The target was a plant protein from Pentapetalae, annotated for nuclear transport and possibly a single domain: MEEQAEMVGRAFVDHYYHLFDTERASLSSLYQPTSMLSFEGQKIFGVDDITSKLNQLPFDQCKHLISTIDSQPSSPTGGIVVFVSGSLQLPGEEHHLRFSQMFHLIPTPQGSFFLQNDIFRLNYG

The starting binder was a 115-residue nanobody: QVQLQESGGGLVQAGGSLRLSCAASGSDDMLIRGTWYRQAPGKQREWVATMLEGFKPTYASSVEGRFTLSRDNAKNTVYLQMNSLKPEDTAVYYCNLTLGFRKYWGQGTQVTVSS

A model of the two together, with the target as the first chain:
Amino acid sequence: MEEQAEMVGRAFVDHYYHLFDTERASLSSLYQPTSMLSFEGQKIFGVDDITSKLNQLPFDQCKHLISTIDSQPSSPTGGIVVFVSGSLQLPGEEHHLRFSQMFHLIPTPQGSFFLQNDIFRLNYG
Amino acid sequence: QVQLQESGGGLVQAGGSLRLSCAASGSDDMLIRGTWYRQAPGKQREWVATMLEGFKPTYASSVEGRFTLSRDNAKNTVYLQMNSLKPEDTAVYYCNLTLGFRKYWGQGTQVTVSS
């Protein structure tokens, strides 16, 4: 349980940020109509609006540099909470932006995981 | 010692199909992630598709609808079914597997699609 949550959580983080940085439109496959994103305090509901928000961010050609990943099972029924800290590198910027992000992965009725909750914060200081 | 064996590449006419496989041996660790990349001559390596434990597979937009990932956990093997192949699919295809916490690369298999 705990070891599998760690393995899946690390692999998920690698996958998520790879898509974000190189194939952002493909992120829609990780969300569902019930998903919620909090982006710098703005709450966005549902896969269509979340994907639209993420694709409109002024983070073109960005690279996420991951510092820490913490994963925990969220319940006996199979959910996983993942907490990430790192920095965001933008082209032409010498200063990296610090960020934190939390993902809550839960299974669909069909058994596949999806992002139920997603919380992103830039860390200014 | 973990070894990855990629197979299924070759020469095929446009519109044809190939099935790539990537089999791991020498590890009892759980298969967590299987990813295919490809690299055409003179180009950067590009992501093709990823299978992550517990999730539906994801695909690059250039191959979605034509390529399908699947797995056989009993054999620690990931498959890439490539249909409706185009000359622009010509590349060396590389498999990357995560077994437990460790990542492993295959040696690559050539796919050539003639017009």

The site combined a helical face with a neighbouring strand region. Binder CDR1 and CDR3 lay against the target helix from Glu3 to Asp14, CDR2 reached across to target Phe113, and framework Trp47 rested on target His18, Leu19 and Glu23. Numbering is sequential along each chain, not by an antibody scheme.

All structures and outcomes here were computed, with no experimental check. Each step was compared with the parent sequence, the best design up to then.

## Step 1

Glu53Arg/Phe101Leu was predicted to be strongly damaging. In the parent sequence, CDR2 Glu53 lay against target Val8, and CDR3 Phe101 covered target Glu3, Glu6 and Met7. The variant could not be placed reliably, so losing the aromatic ring was only a possible cause.

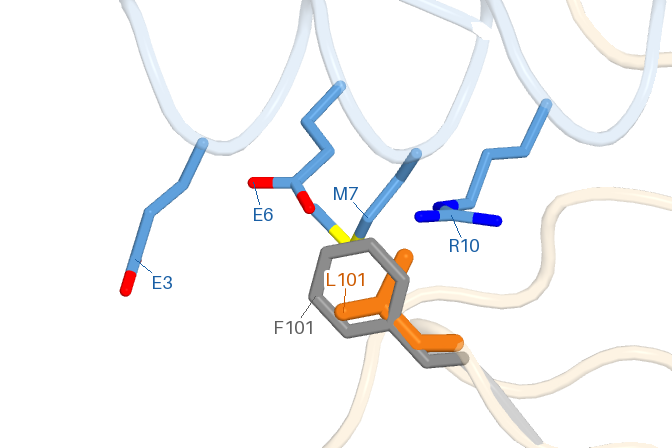
Phe101Leu beside target Glu3, Glu6, Met7 and Arg10, with the old side chain gray, the new one orange and target residues blue. Each close-up shows one of several predicted models, with close polar atoms joined by dashes; some don't hold up in repeat predictions, and the text doesn't count them.

## Step 2

Gly100Ile/Lys103Arg, both in CDR3, was also predicted to be very damaging. Gly100 had grazed target Met7, and Lys103 had formed a salt bridge with target Asp14. Arginine kept the charge, but both substitutions added bulk, and no dependable complex emerged.

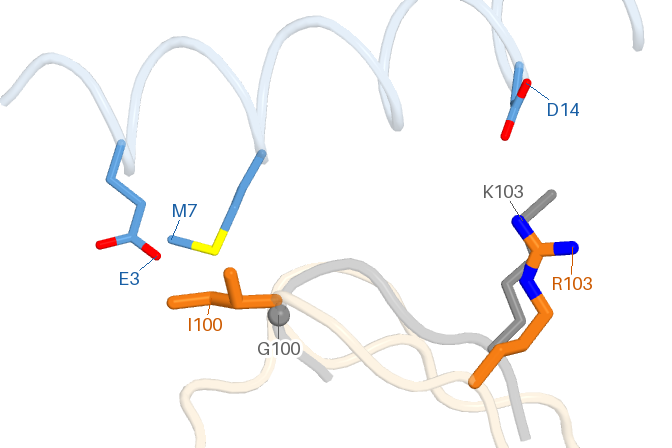
Gly100Ile/Lys103Arg overlaid on the parent pose, near target Glu3, Met7 and Asp14.

## Step 3

For Leu52Ala/Gly54Asn/Phe101Tyr, the prediction was severe damage. CDR2 Leu52 had packed against target Ala11 and Phe12, while Gly54 made a backbone-to-backbone hydrogen bond with target Phe113. Alanine may have left that hydrophobic patch uncovered, though the variant's placement was too uncertain to tell.

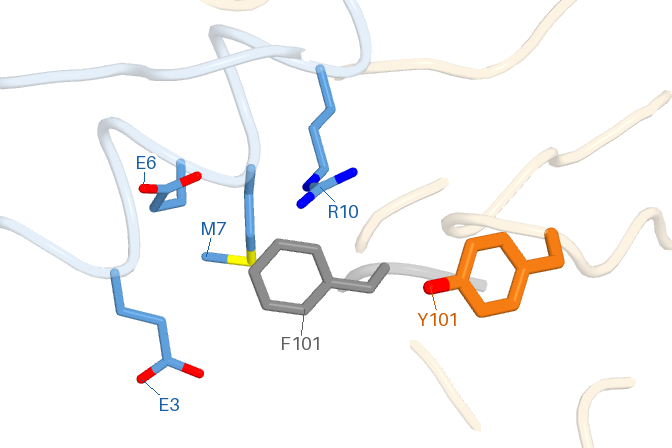
Phe101Tyr overlaid on the parent pose, near target Glu3, Glu6, Met7 and Arg10.

## Step 4

Thr50Val/Gly54Tyr/Tyr59Gly was predicted to be highly damaging. These CDR2 positions had met target His15, Phe113 and Ser26, respectively, the last two through the binder's backbone. Changing where glycines sit can reshape a loop, which might explain why no credible pose remained.

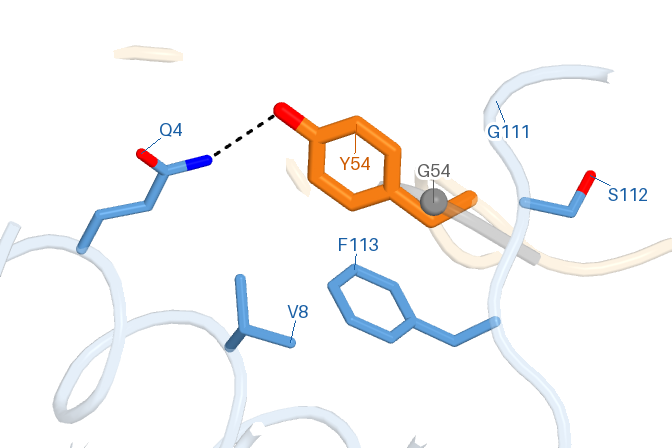
Gly54Tyr with target Val8, Gly111, Ser112 and Phe113.

## Step 5

Arg33Ala/Glu53Ile/Thr98Arg was predicted to be strongly advantageous and became the parent sequence. CDR1 position 33 gave up its contact with target Ala11, and Ile53 only brushed target Val8 and Phe113. In CDR3, Thr98 had made no consistent contact, whereas Arg98 packed against Ala11 and formed a salt bridge with target Asp14. The new charge pair was a plausible source of the gain, although no substitution was tested alone.

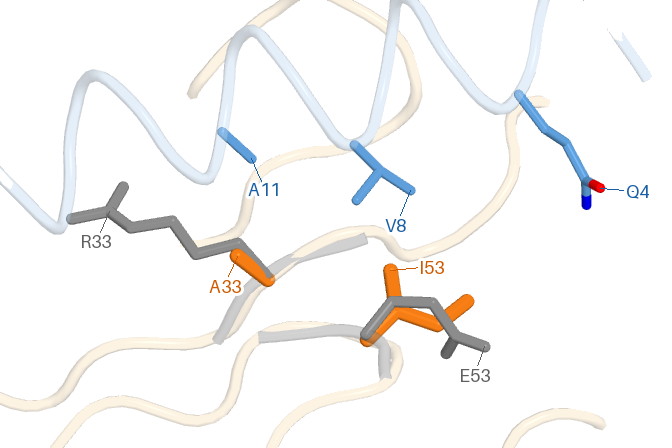
Arg33Ala and Glu53Ile with target Gln4, Val8 and Ala11.

## Step 6

Lys56Pro/Arg98Leu was predicted to do heavy damage. CDR2 Lys56 had only skimmed target Ser112, but proline could have strained the loop, and leucine could not replace Arg98's salt bridge to Asp14. Without a trustworthy pose, both remained conjectures.

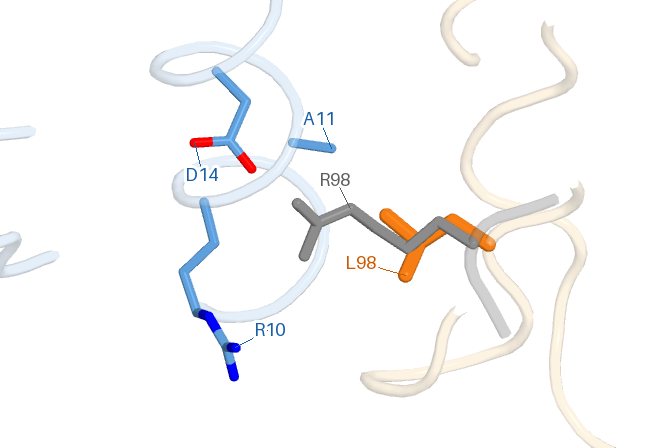
Arg98Leu with target Arg10, Ala11 and Asp14.

## Step 7

Gly54Asn/Tyr59His/Arg98Asp was predicted to be damaging. Asn54 kept the backbone bond and also packed against target Phe113, His59 grazed target Ser26 as tyrosine had, and Ile53 settled onto target Val8. Asp98, however, lost the salt bridge and most contact with Ala11. A negative charge near target Asp14 probably outweighed the added packing.

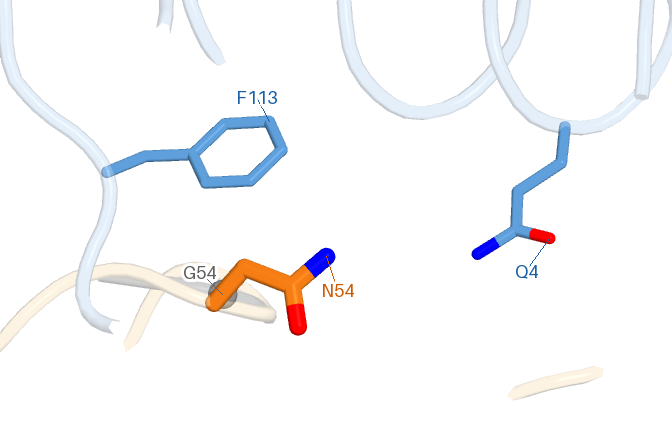
Gly54Asn with target Gln4 and Phe113.

## Step 8

Thr50Arg/Lys56Thr came out as strongly damaging in the prediction. Arg50 added a hydrogen bond to target His15, while Thr56 lost touch with Ser112. Binder Trp47, Leu52 and Thr58 gained contacts, but Thr58 lost its own bond to His15 and Phe55 left target Leu105. The long arginine may have disturbed the seating of CDR2.

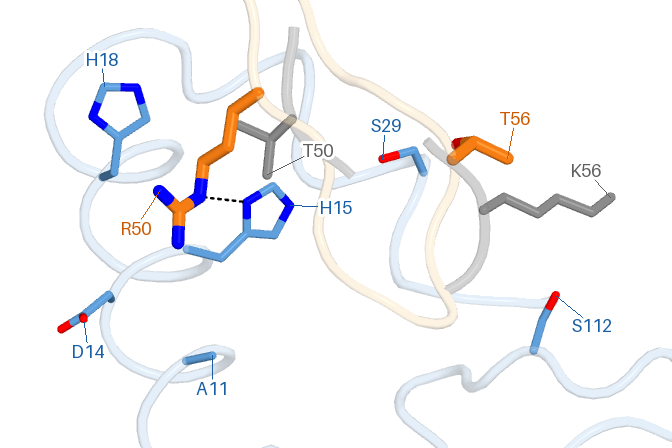
Thr50Arg/Lys56Thr with target Asp14, His15, His18 and Ser112.

## Step 9

Ile53Val/Tyr59Ser/Arg98Ile was predicted to be damaging. Val53 still brushed target Val8 but no longer Phe113, and Ser59 kept a light touch on Ser26. The clearest change was at Ile98, which scarcely reached target Ala11 and had no charge to offer Asp14.

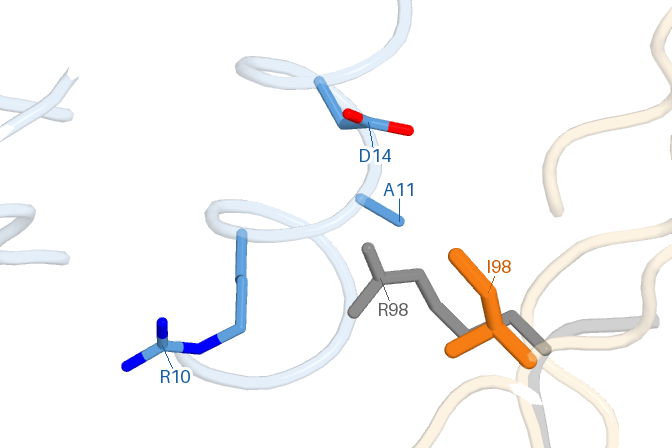
Arg98Ile with target Arg10, Ala11 and Asp14.

## Step 10

With Lys56Pro/Arg98Gly, severe damage was predicted, and the complex could not be modelled reliably. Glycine removed the side chain that had spanned target Ala11 and Asp14. As in step 6, the accompanying proline prevented assigning the loss to position 98 alone.

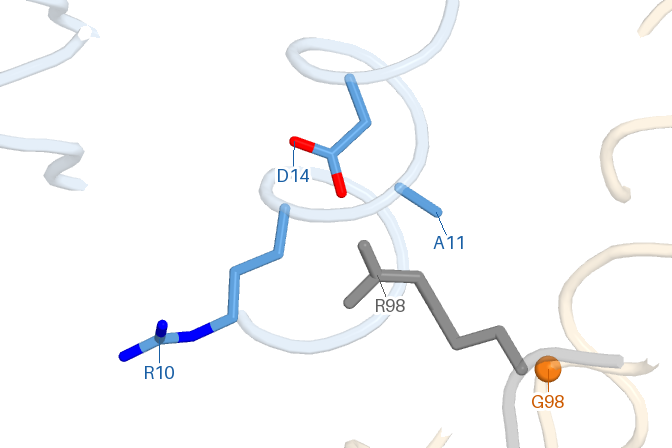
Arg98Gly with target Arg10, Ala11 and Asp14.

## Step 11

Tyr59Gly/Arg98Leu was predicted to be very damaging. Gly59 still grazed target Ser26, but Leu98 made only faint contact with Ala11, and binder Lys103 lost its salt bridge too. Target Asp14 was left without either charged partner, which new packing by binder Leu52 and Ile53 apparently did not offset.

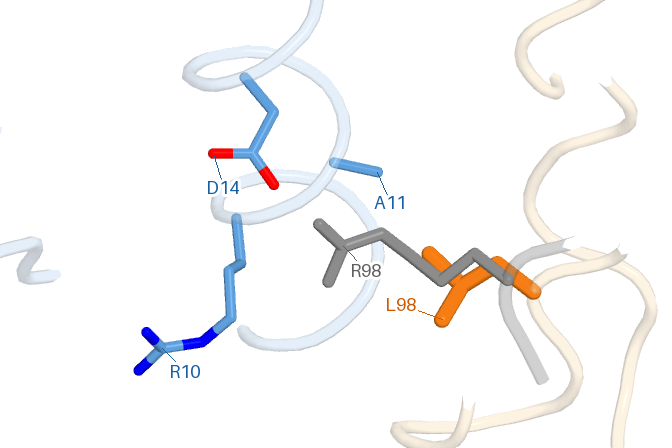
Arg98Leu beside target Arg10, Ala11 and Asp14.

## Step 12

Leu52Phe/Thr58Ile/Arg98Lys was predicted to be highly damaging, with no reliable pose. Lysine preserved the charge facing target Asp14. However, phenylalanine may have crowded target Ala11 and Phe12, and isoleucine lacked the hydroxyl with which Thr58 could bond to His15, so lysine's own effect stayed unknown.

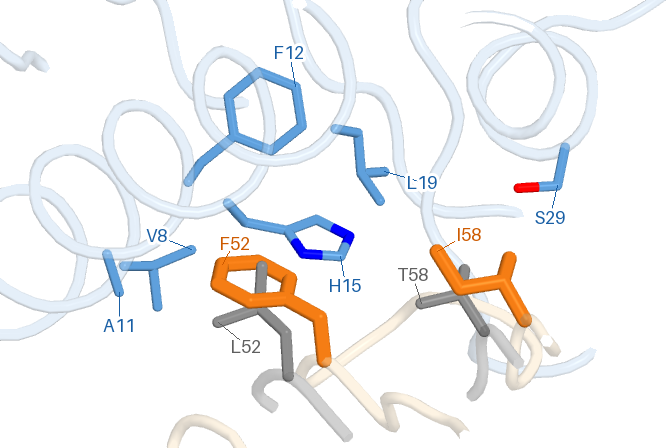
Leu52Phe/Thr58Ile with target Ala11, Phe12, His15 and Leu19.

## Step 13

Ile53Arg/Phe101Tyr was predicted to be advantageous and was carried forward as the parent sequence. Arg53 remained peripheral, adding a light touch on target Gln4. Tyr101 kept the packing against target Glu6 and Met7 and extended it to Arg10, perhaps because a hydroxyl-bearing ring suited this partly charged surface. Both residues had appeared in damaging combinations in steps 1 and 3, so those results had not ruled them out.

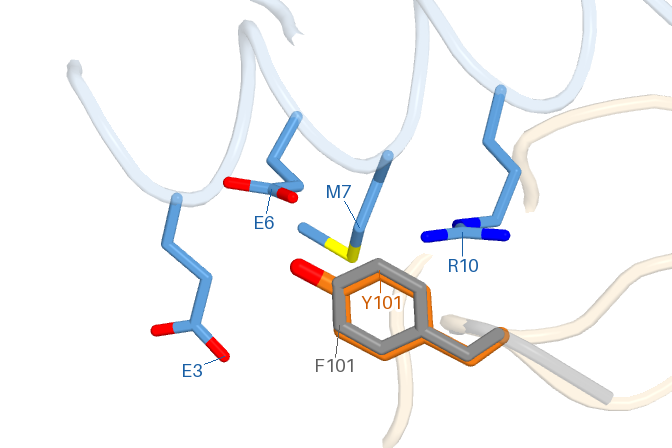
Phe101Tyr with target Glu3, Glu6, Met7 and Arg10.

## Step 14

Arg53Ser/Arg98Tyr/Tyr101Lys was predicted to be strongly damaging. Ser53 lost target Gln4. Tyr98 packed against target Arg10, Ala11 and Asp14 but exchanged the salt bridge for a hydrogen bond. Lys101 left Arg10 and paired with Glu6, while Phe55 gained target Leu30. These contacts did not readily explain so large a loss.

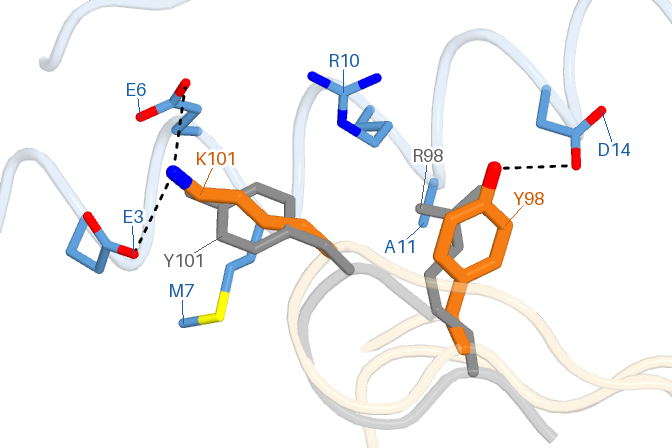
Arg98Tyr and Tyr101Lys with target Glu6, Met7, Arg10, Ala11 and Asp14.

## Step 15

The prediction for Gly54Asn/Phe55Trp/Gly100Trp was severe damage. CDR2 Phe55 had nestled among target Phe12, Leu105 and Phe113, and Gly100 had sat close to Met7. Every substitution added volume, so crowding was plausible, but no dependable pose was available to show it.

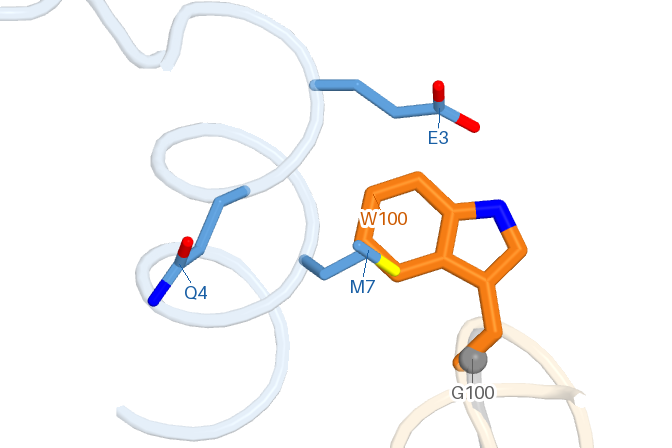
Gly100Trp overlaid on the parent pose, near target Glu3, Gln4 and Met7.

## Step 16

Arg98Tyr/Tyr101His/Lys103Asn was predicted to be very damaging, and its placement was uncertain. It removed both positive partners of target Asp14 and shrank the ring covering Glu6, Met7 and Arg10, probably undermining most of CDR3's contribution.

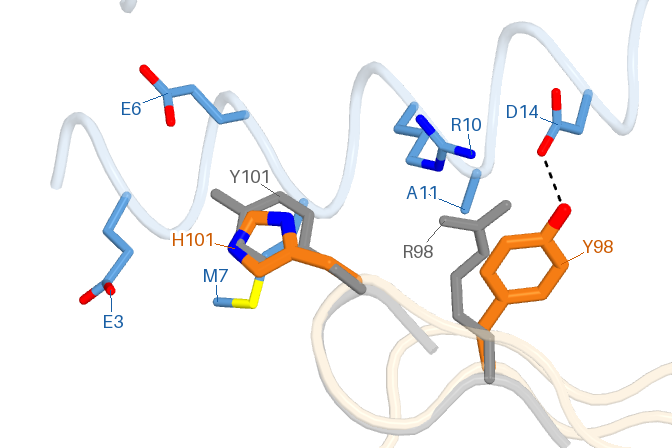
Arg98Tyr and Tyr101His with target Glu6, Met7, Arg10, Ala11 and Asp14.

## Step 17

Arg53Thr/Phe55Trp/Gly100Ser was predicted to be damaging. Thr53 packed against target Val8 but left Gln4 and Phe113, and Ser100 still grazed Met7. Trp55 kept phenylalanine's partners and also reached target Leu30, Phe114 and Leu115. The pocket thus admitted a larger ring, and the contacts left the decline unexplained.

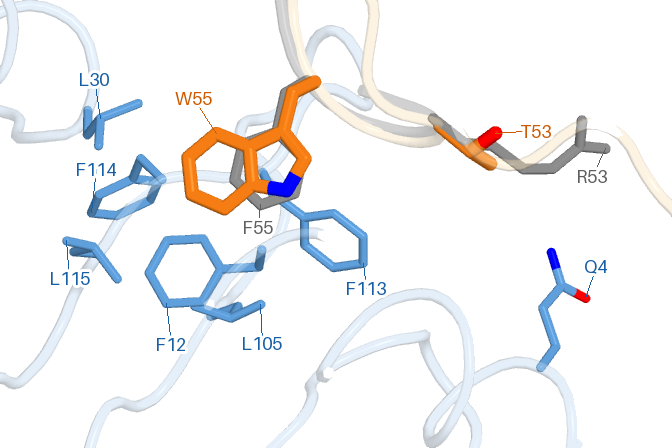
Arg53Thr and Phe55Trp with target Gln4, Phe12, Leu30, Leu105 and Phe113.

## Step 18

Met30Lys/Arg53Ile/Tyr101His was likewise predicted to be damaging. CDR1 Lys30 only brushed target Gln4, where methionine had packed, and Ile53 lost Gln4 altogether. His101 held Met7 but lost Glu6 and Arg10. Thinner coverage of this end of the helix was the likely cost.

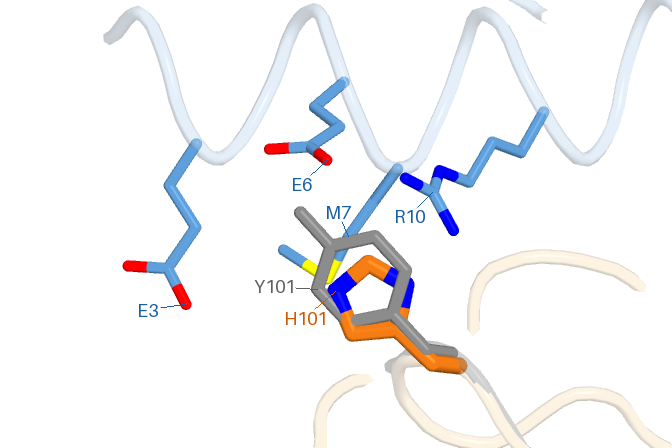
Tyr101His with target Glu3, Glu6, Met7 and Arg10.

## The final design

The best design came from step 13 and carried Arg33Ala/Glu53Arg/Thr98Arg/Phe101Tyr. Together these were predicted to be strongly advantageous over the start, with a confidently modelled interface: QVQLQESGGGLVQAGGSLRLSCAASGSDDMLIAGTWYRQAPGKQREWVATMLRGFKPTYASSVEGRFTLSRDNAKNTVYLQMNSLKPEDTAVYYCNLRLGYRKYWGQGTQVTVSS

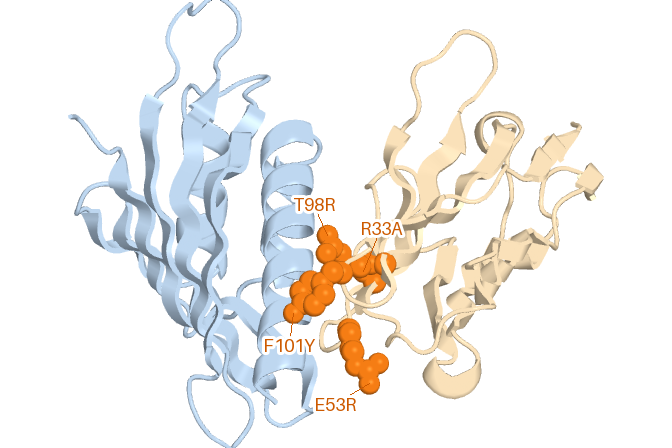
The whole final complex, with the target pale blue, the binder pale orange and side chains differing from the start as orange spheres.

## What the target wants

The predictions favored positive side chains at binder positions 98 and 103, facing target Asp14. Arg98 also covered Ala11, and every variant replacing it fared worse, though always alongside other substitutions. At 101 they favored a large aromatic, with tyrosine spanning target Glu6, Met7 and Arg10.

In CDR2, the favored arrangement put Leu52 on target Ala11 and Phe12, and Phe55 among Phe12, Leu105 and Phe113. Gly54 and Tyr59 supplied backbone hydrogen bonds to Phe113 and Ser26, while the small, polar Thr50 and Thr58 met His15. Hydrophobic Met30, Ile32 and Trp47 covered the edges and, apart from Met30, were never varied. Position 53 was peripheral, with no clear requirement.

The predictions argued against neutral or acidic residues at 98 and, more tentatively, smaller side chains at 101, proline at 56 and added bulk at 50, 54 or 100. Extra contacts alone did not signal a better design.